# Substitutions in a nanobody against bacterial glutathione peroxidase

The nanobody covers a patch of bacterial glutathione peroxidase where strands rich in hydrophobic side chains lie beside a polar, lysine-bearing loop. The strands offer a surface for packing, and the loop offers charges and hydrogen-bonding groups.

Target sequence: MNEASKTMSDQFPDRLSVNPSSPYYNEEILARDVGIRFKGVEKTNVEEYCISEGWVRVTAGNAKDRFGNPLTIKVHGPVEPYFRDKAAS

Starting nanobody: EVQLVESGGRLVRTGGSLRLSCAASGDISSLGEVGWFRQAPGKEREVVAEIDVSDGSTWHADFVKGRFTISRDNAKNTVYLQMNSLKPEDTAVYYCAADDDPSGDIMNFHWGQGTQVTVSS

Predicted complex (target, then binder):
Amino acid sequence: MNEASKTMSDQFPDRLSVNPSSPYYNEEILARDVGIRFKGVEKTNVEEYCISEGWVRVTAGNAKDRFGNPLTIKVHGPVEPYFRDKAAS
Amino acid sequence: EVQLVESGGRLVRTGGSLRLSCAASGDISSLGEVGWFRQAPGKEREVVAEIDVSDGSTWHADFVKGRFTISRDNAKNTVYLQMNSLKPEDTAVYYCAADDDPSGDIMNFHWGQGTQVTVSS
Repeated sequence: MNEASKTMSDQFPDRLSVNPSSPYYNEEILARDVGIRFKGVEKTNVEEYCISEGWVRVTAGNAKDRFGNPLTIKVHGPVEPYFRDKAAS
Repeated sequence: EVQLVESGGRLVRTGGSLRLSCAASGDISSLGEVGWFRQAPGKEREVVAEIDVSDGSTWHADFVKGRFTISRDNAKNTVYLQMNSLKPEDTAVYYCAADDDPSGDIMNFHWGQGTQVTVSS
């Protein structure tokens, strides 16, 4: 049995959103200082991620659609969530 | 600052083909992700295909797999979307967008103005 082989990444859900209206919102996890690496680089404007499908959802800078609404987009690639508060224990 | 200009959108028949171009004003090799997106009237903008311009890896949405292909020509500073077997549901404004600072901690996308593709039955 490989139960002892679980890593800190096993504490993260496959999909997580900061949007309280999302079914993937998780206040308990988000209360910890969550960081996201995308393709090995920390990104701070991530609204949602999915590890198994391999994407992050980000606000597209200052981009607006033709109706003036803020634009968010999915960008595909390897996703690694982590807790920033794990540096000292 | 990079500027992106889409071109090639037009009226085509069902089953037809069309190639869209996304020309960059700056050096395309400094970009991270470049993507094609589309927005039909009354619908949310959705990703169609993406390319990492550094290594050429690509991703295509399931609804276009086998029909659309994203590619790049670094010498021409251009990303393409080849669209085959077009259907009326492909009718939309098509946008390209790029992240112009892939090493930064903000994924900051710059957008083109869009090009209209209309597929008639």

All structures and effects on binding are computed rather than measured, with each outcome reflecting how a structure prediction model scores the interface. Numbering is sequential along each chain and follows no antibody scheme.

Of the binder's three complementarity-determining regions (CDRs), CDR3 runs along target K43, T44 and N45, while CDR1 and CDR2 meet target K39, V75 and H76. Binder framework residues F37, R45 and W111 together cover target A60, L71 and I73. Each mutant is made from, and compared with, the working design, meaning the best nanobody so far.

## E33K + G104V

Binder E33, in CDR1, forms a salt bridge with target K39 and rests against V75. G104, in CDR3, hydrogen-bonds through its backbone to target K43. The mutant ranks far lower, and the model cannot place it reliably. Repulsion between two lysines is a likely cause, although this pair does not separate it from the effect of valine.

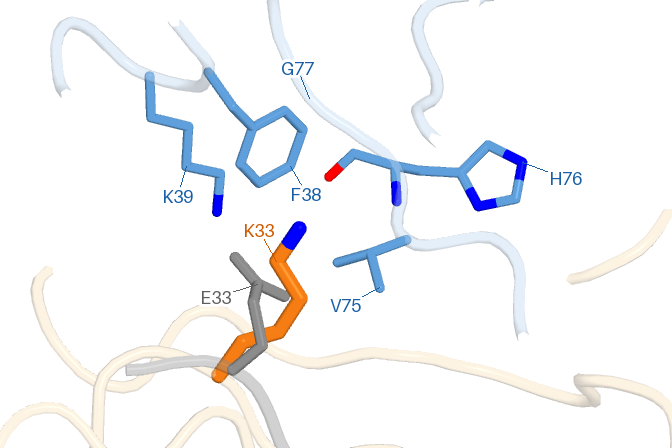
E33K overlaid on the working design's pose near target K39 and V75, with the old side chain gray, the new one orange and target residues blue. Only one of the repeated predictions is pictured each time, with dashes for its possible hydrogen bonds; the text goes by what most predictions agree on, which may be fewer bonds.

## E50Q + N108D

In CDR2, E50 lies against target V75 and H76 and hydrogen-bonds to both the backbone and side chain of H76. N108, in CDR3, has no steady partner. This mutant is superior by the score and becomes the working design.

Q50 keeps all but the bond to the histidine side chain, D108 grazes target G61, and binder M107 gains contact with target V56. A neutral amide may be easier to bury beside valine than a carboxylate, but either substitution could be responsible.

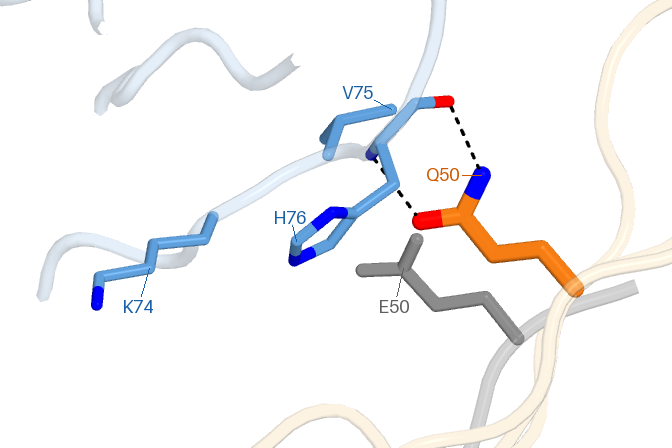
E50Q beside target K74, V75 and H76.

## Q50E + D105P

Binder Q50 contacts target V75 and H76, while D105, in CDR3, makes backbone hydrogen bonds with target T44. The mutant ranks lower. E50 regains its bond to the H76 side chain and P105 keeps the T44 bonds, so an extra hydrogen bond does not guarantee a better design. The result fits a preference for glutamine, though proline may also strain the loop.

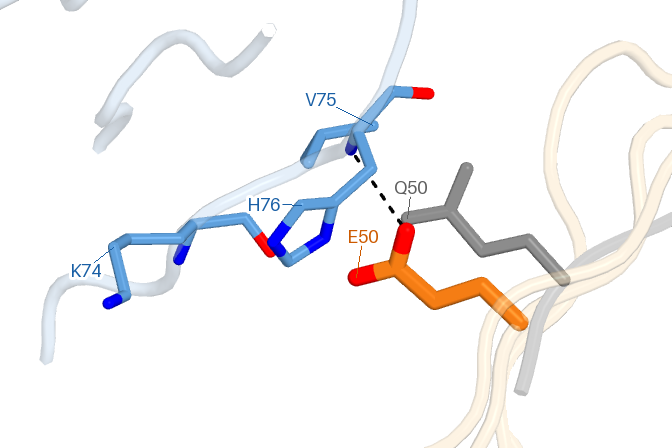
Q50E beside target K74, V75 and H76.

## W59N + D105Y

W59, in CDR2, leans on target H76, and binder D105 pairs with the backbone of target T44. Replacing both is far inferior by the score and leaves no dependable model of the complex. Losing tryptophan's broad ring plausibly costs packing, and the bulky tyrosine may add a penalty of its own.

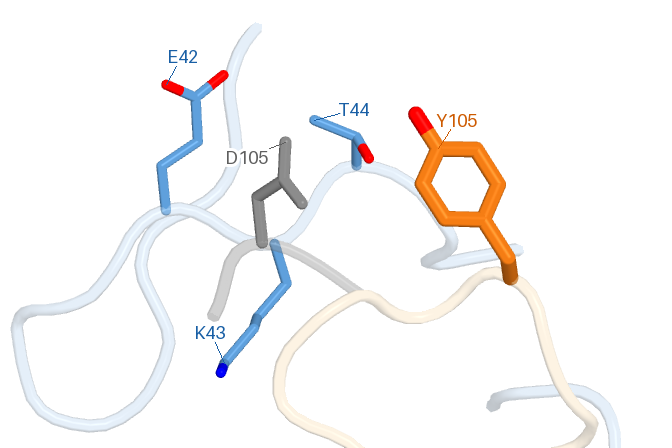
D105Y overlaid on the working design's pose near target E42, K43 and T44.

## I106V

In CDR3, I106 sits against target N45. Shortening it to valine leaves the rank about the same, and the working design keeps isoleucine. V106 still reaches N45, suggesting that the extra carbon contributes little.

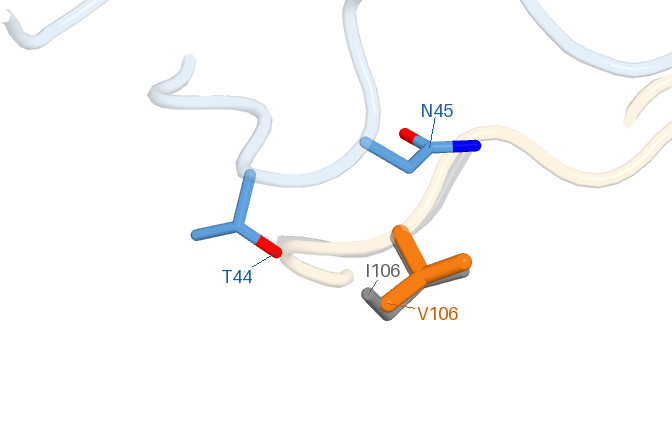
I106V next to target T44 and N45.

## W59Y + G104N

Binder W59 covers target H76, and the backbone of G104 bonds to target K43. The mutant is comparable by the score and is not carried forward. Both contacts persist, probably because tyrosine supplies another aromatic face and the backbone bond does not require glycine.

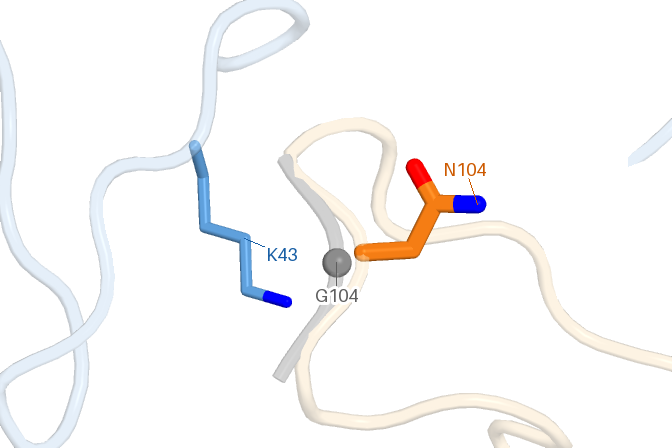
G104N with target K43.

## D52E + W59I

D52, in CDR2, makes a second salt bridge to target K39, while binder W59 contacts target H76. This pair ranks far lower, and its position on the target is uncertain. The longer glutamate may fit the bridge poorly, or branched isoleucine may be a poor replacement for a flat ring.

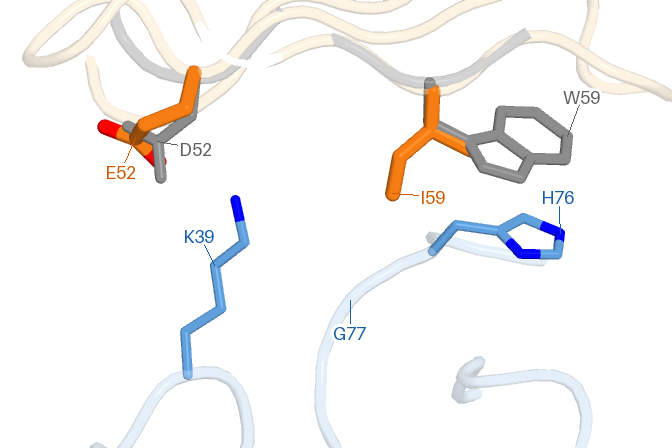
D52E + W59I overlaid on the working design's pose near target K39, H76 and G77.

## E33K

Here binder E33, which pairs with target K39, changes alone. The mutant is far inferior by the score, with no reliable binding geometry. Reversing this charge is therefore sufficient for a large loss, most likely because attraction to K39 becomes repulsion.

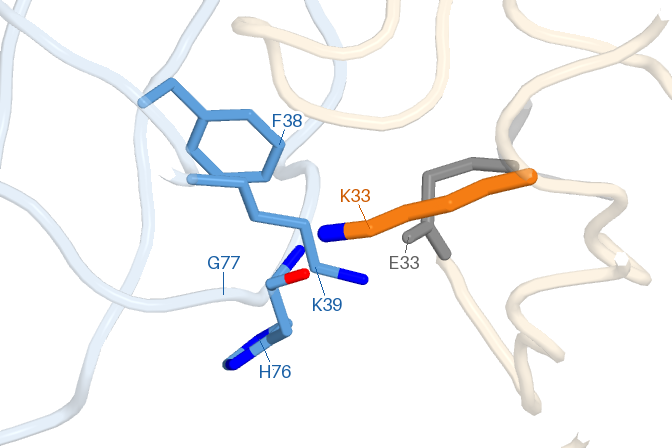
E33K overlaid on the working design's pose near target F38, K39 and H76.

## Q50Y + G104A

Binder Q50 fits against target V75 and bonds to the H76 backbone, while G104 bonds to target K43. The mutant ranks far lower and cannot be docked with confidence. Since position 104 accommodates the larger asparagine, crowding by tyrosine at 50 is the likelier explanation.

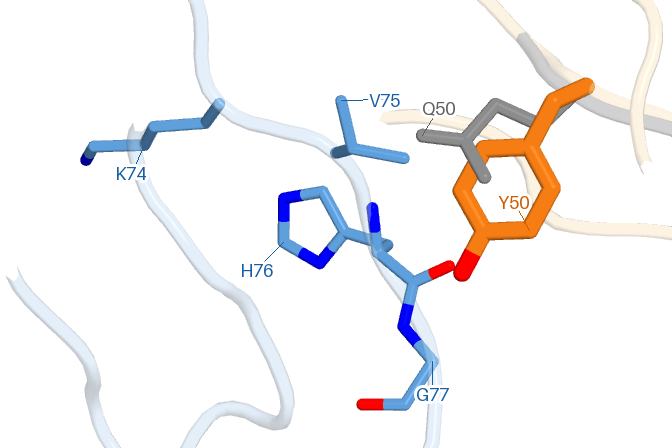
Q50Y overlaid on the working design's pose near target K74, V75 and H76.

## D52Y + S103V

Binder D52 pairs with target K39, and S103, in CDR3, only brushes target V41 and K43. The result is inferior by the score. Y52 lies against K39 and hydrogen-bonds to the target H76 backbone, while V103 remains peripheral. The new contacts apparently fail to make up for the salt bridge, though valine could also affect the loop.

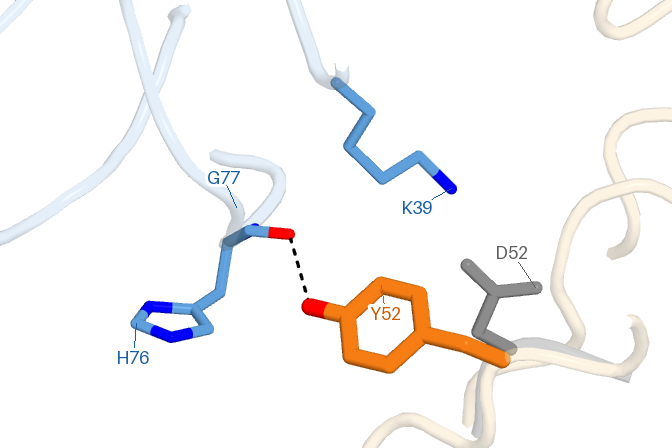
D52Y among target K39, H76 and G77.

## D52E + F109L

Binder D52 bridges to target K39, and F109, in CDR3, rests on target V75. The mutant ranks about level with the working design, which is retained.

E52 now scarcely reaches K39, and L109 only skims target G61, I73 and V75. Binder R45 shifts from target L71 to I73, W59 gains a hydrogen bond to target H76, and Q50 and M107 lose their packing on target V75 and V56, respectively. These shifts may offset one another. Tolerance of D52E here points toward W59I as the main liability in the earlier pair.

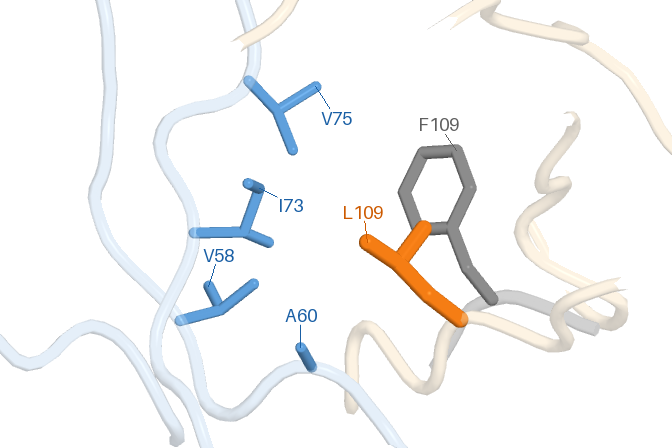
F109L facing target V58, A60, I73 and V75.

## M107F

In CDR3, M107 nestles among target F38, K43, V56, V58 and V75, with a backbone hydrogen bond to N45. Phenylalanine ranks higher, and this mutant becomes the working design.

F107 keeps those contacts and adds packing against target N45. Binder E33 also gains contact with target F38, F109 with target V58, and the I106 backbone with target K43. A rigid aromatic ring probably fills this largely hydrophobic pocket better than flexible methionine, and here the gain belongs to a single substitution.

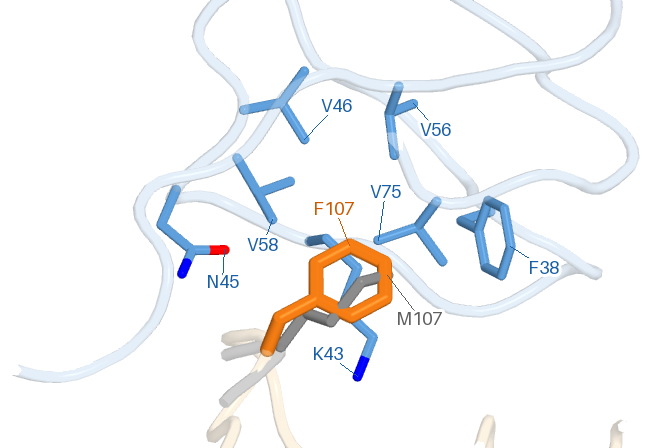
M107F among target F38, K43, N45, V56, V58 and V75.

## G104S + I106V

Binder G104 and I106 both bond to target K43 through their backbones, and I106 also touches target N45. The score is essentially unchanged, so the pair is not adopted. S104 keeps its bond, while V106 retains only the N45 contact. Binder D105 gains packing on target T44 as F107 loses it on N45, which suggests an even trade.

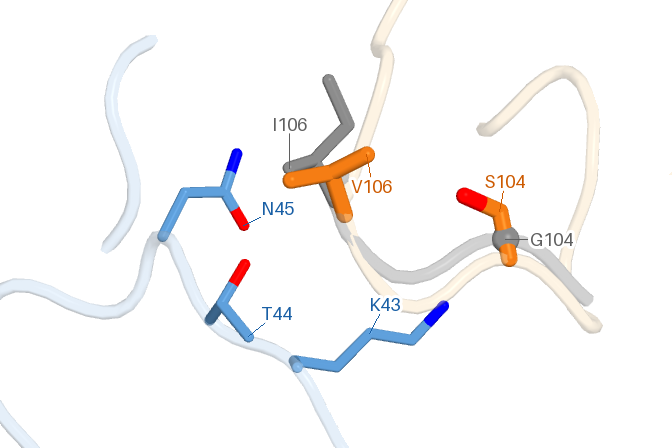
G104S + I106V along target K43, T44 and N45.

## V53G + G104S

V53, in CDR2, has no lasting contact with the target, while binder G104 bonds to target K43. This mutant is superior by the score and takes over as the working design.

G53 still has no steady partner, and S104 keeps the backbone bond. The binder loses backbone bonds from G42 to target R66 and from I106 to target K43, along with F107 packing on target N45. These contacts do not explain the gain. Because G104S is neutral alongside I106V, an indirect effect of glycine on CDR2 is plausible but unproven.

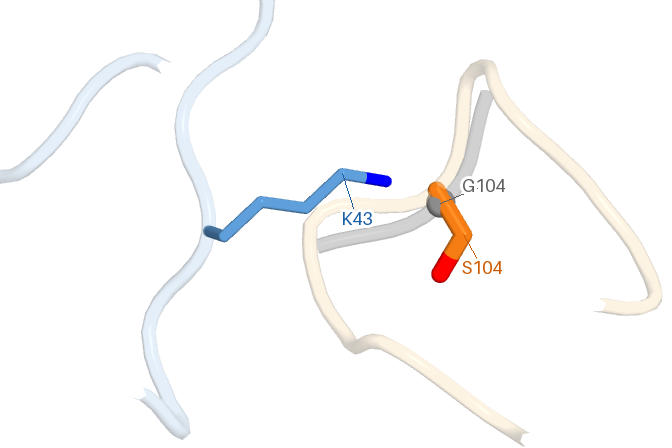
G104S with target K43.

## S104Y + F107V

Binder S104 bonds to target K43, and F107 now sits among target F38, K43, V46, V56 and V58. The mutant ranks far lower and yields no trustworthy complex. Valine probably leaves the pocket underfilled, while tyrosine may also crowd the loop.

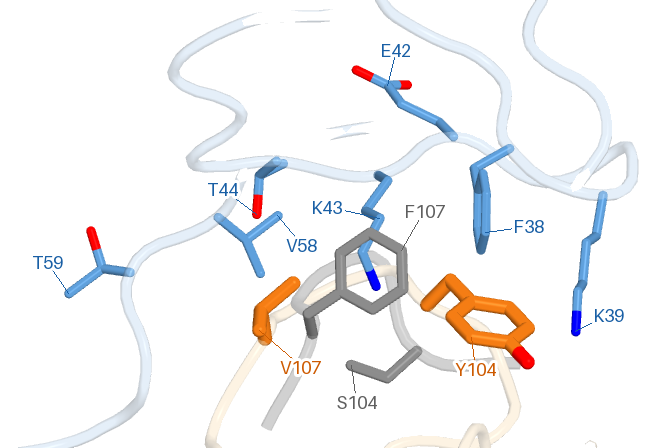
S104Y + F107V near target F38, K43, T44 and V58.

## D105K

Binder D105 lies against target T44 and bonds to it through the backbone. Lysine is about equal by the score, and aspartate stays. K105 preserves the backbone bonds and exchanges the T44 packing for a salt bridge with target E42. Such a bridge may be worth little if it is exposed to water.

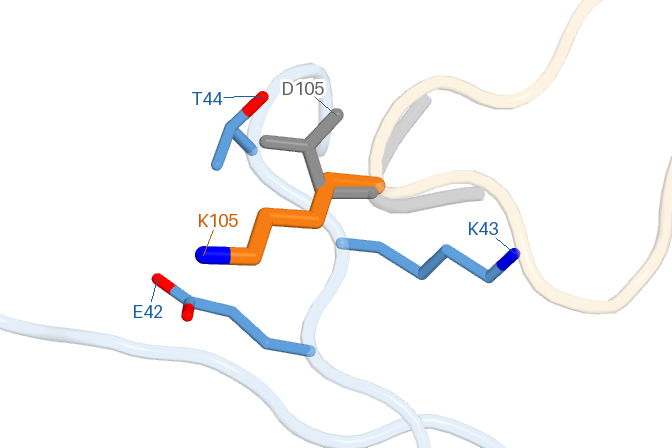
D105K beside target E42, K43 and T44.

## D105E

The same binder aspartate, paired with target T44, now becomes glutamate. The rank hardly moves, and the working design stands. E105 brings a like charge near target E42 but keeps the backbone bonds. Tolerance of either charge suggests that this position works mainly through its backbone.

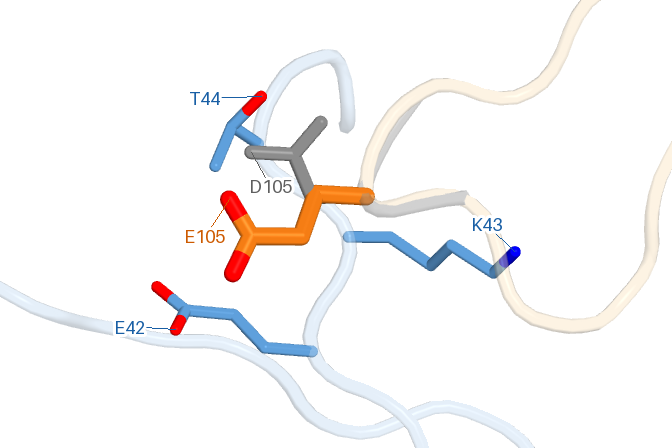
D105E beside target E42, K43 and T44.

## W59N + P102V

Binder W59 rests on target H76, and P102, in CDR3, makes a backbone hydrogen bond to target K43. The mutant is inferior by the score and is set aside. N59 still contacts H76, but V102 loses the bond and only grazes target V41 and K43. Both a smaller packing surface and the loss of proline's rigidity could contribute.

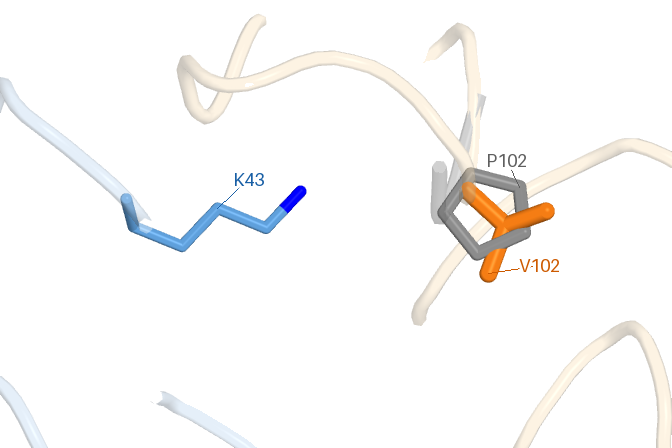
P102V next to target K43.

## The resulting design

The best design overall carries E50Q + V53G + G104S + M107F + N108D. It ranks far higher than the starting nanobody, and its interface is predicted with confidence.

Final sequence: EVQLVESGGRLVRTGGSLRLSCAASGDISSLGEVGWFRQAPGKEREVVAQIDGSDGSTWHADFVKGRFTISRDNAKNTVYLQMNSLKPEDTAVYYCAADDDPSSDIFDFHWGQGTQVTVSS

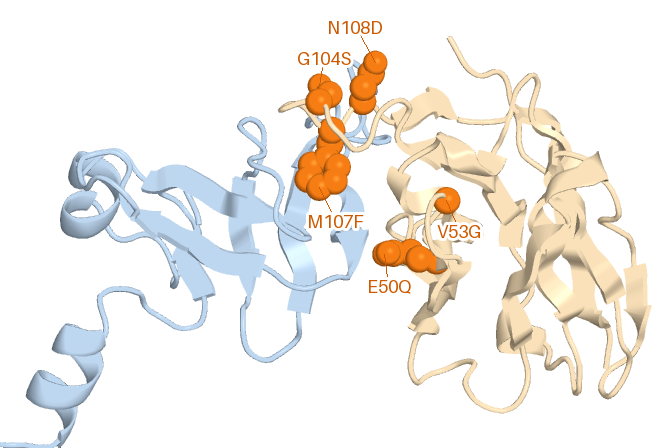
The whole final complex, with the target pale blue, the binder pale orange and side chains that differ from the start shown as orange spheres.

## What this target wants from a binder

The predictions favor a large hydrophobic side chain at binder position 107, where phenylalanine outranks methionine in the pocket lined by target F38, V56 and V58. Binder F37, R45, F109 and W111 extend the packing across the neighboring hydrophobic surface. Target K39 is best met by acidic residues at binder positions 33 and 52. Near target V75 and H76, the favored designs have glutamine at 50 and an aromatic ring at 59, although both preferences are inferred from paired substitutions.

Along target K43, T44 and N45, backbone hydrogen bonding from CDR3 appears to matter more than side-chain identity. The predictions favor keeping binder P102 and a modest side chain at 104, while allowing either charge at 105 and isoleucine or valine at 106. G53, S104 and D108 accompany gains, but their individual contributions are unresolved.

The clearest thing to avoid is a positive charge at binder position 33. Paired substitutions also argue against tyrosine at 50 or 52, asparagine or isoleucine at 59, and a small side chain at 107.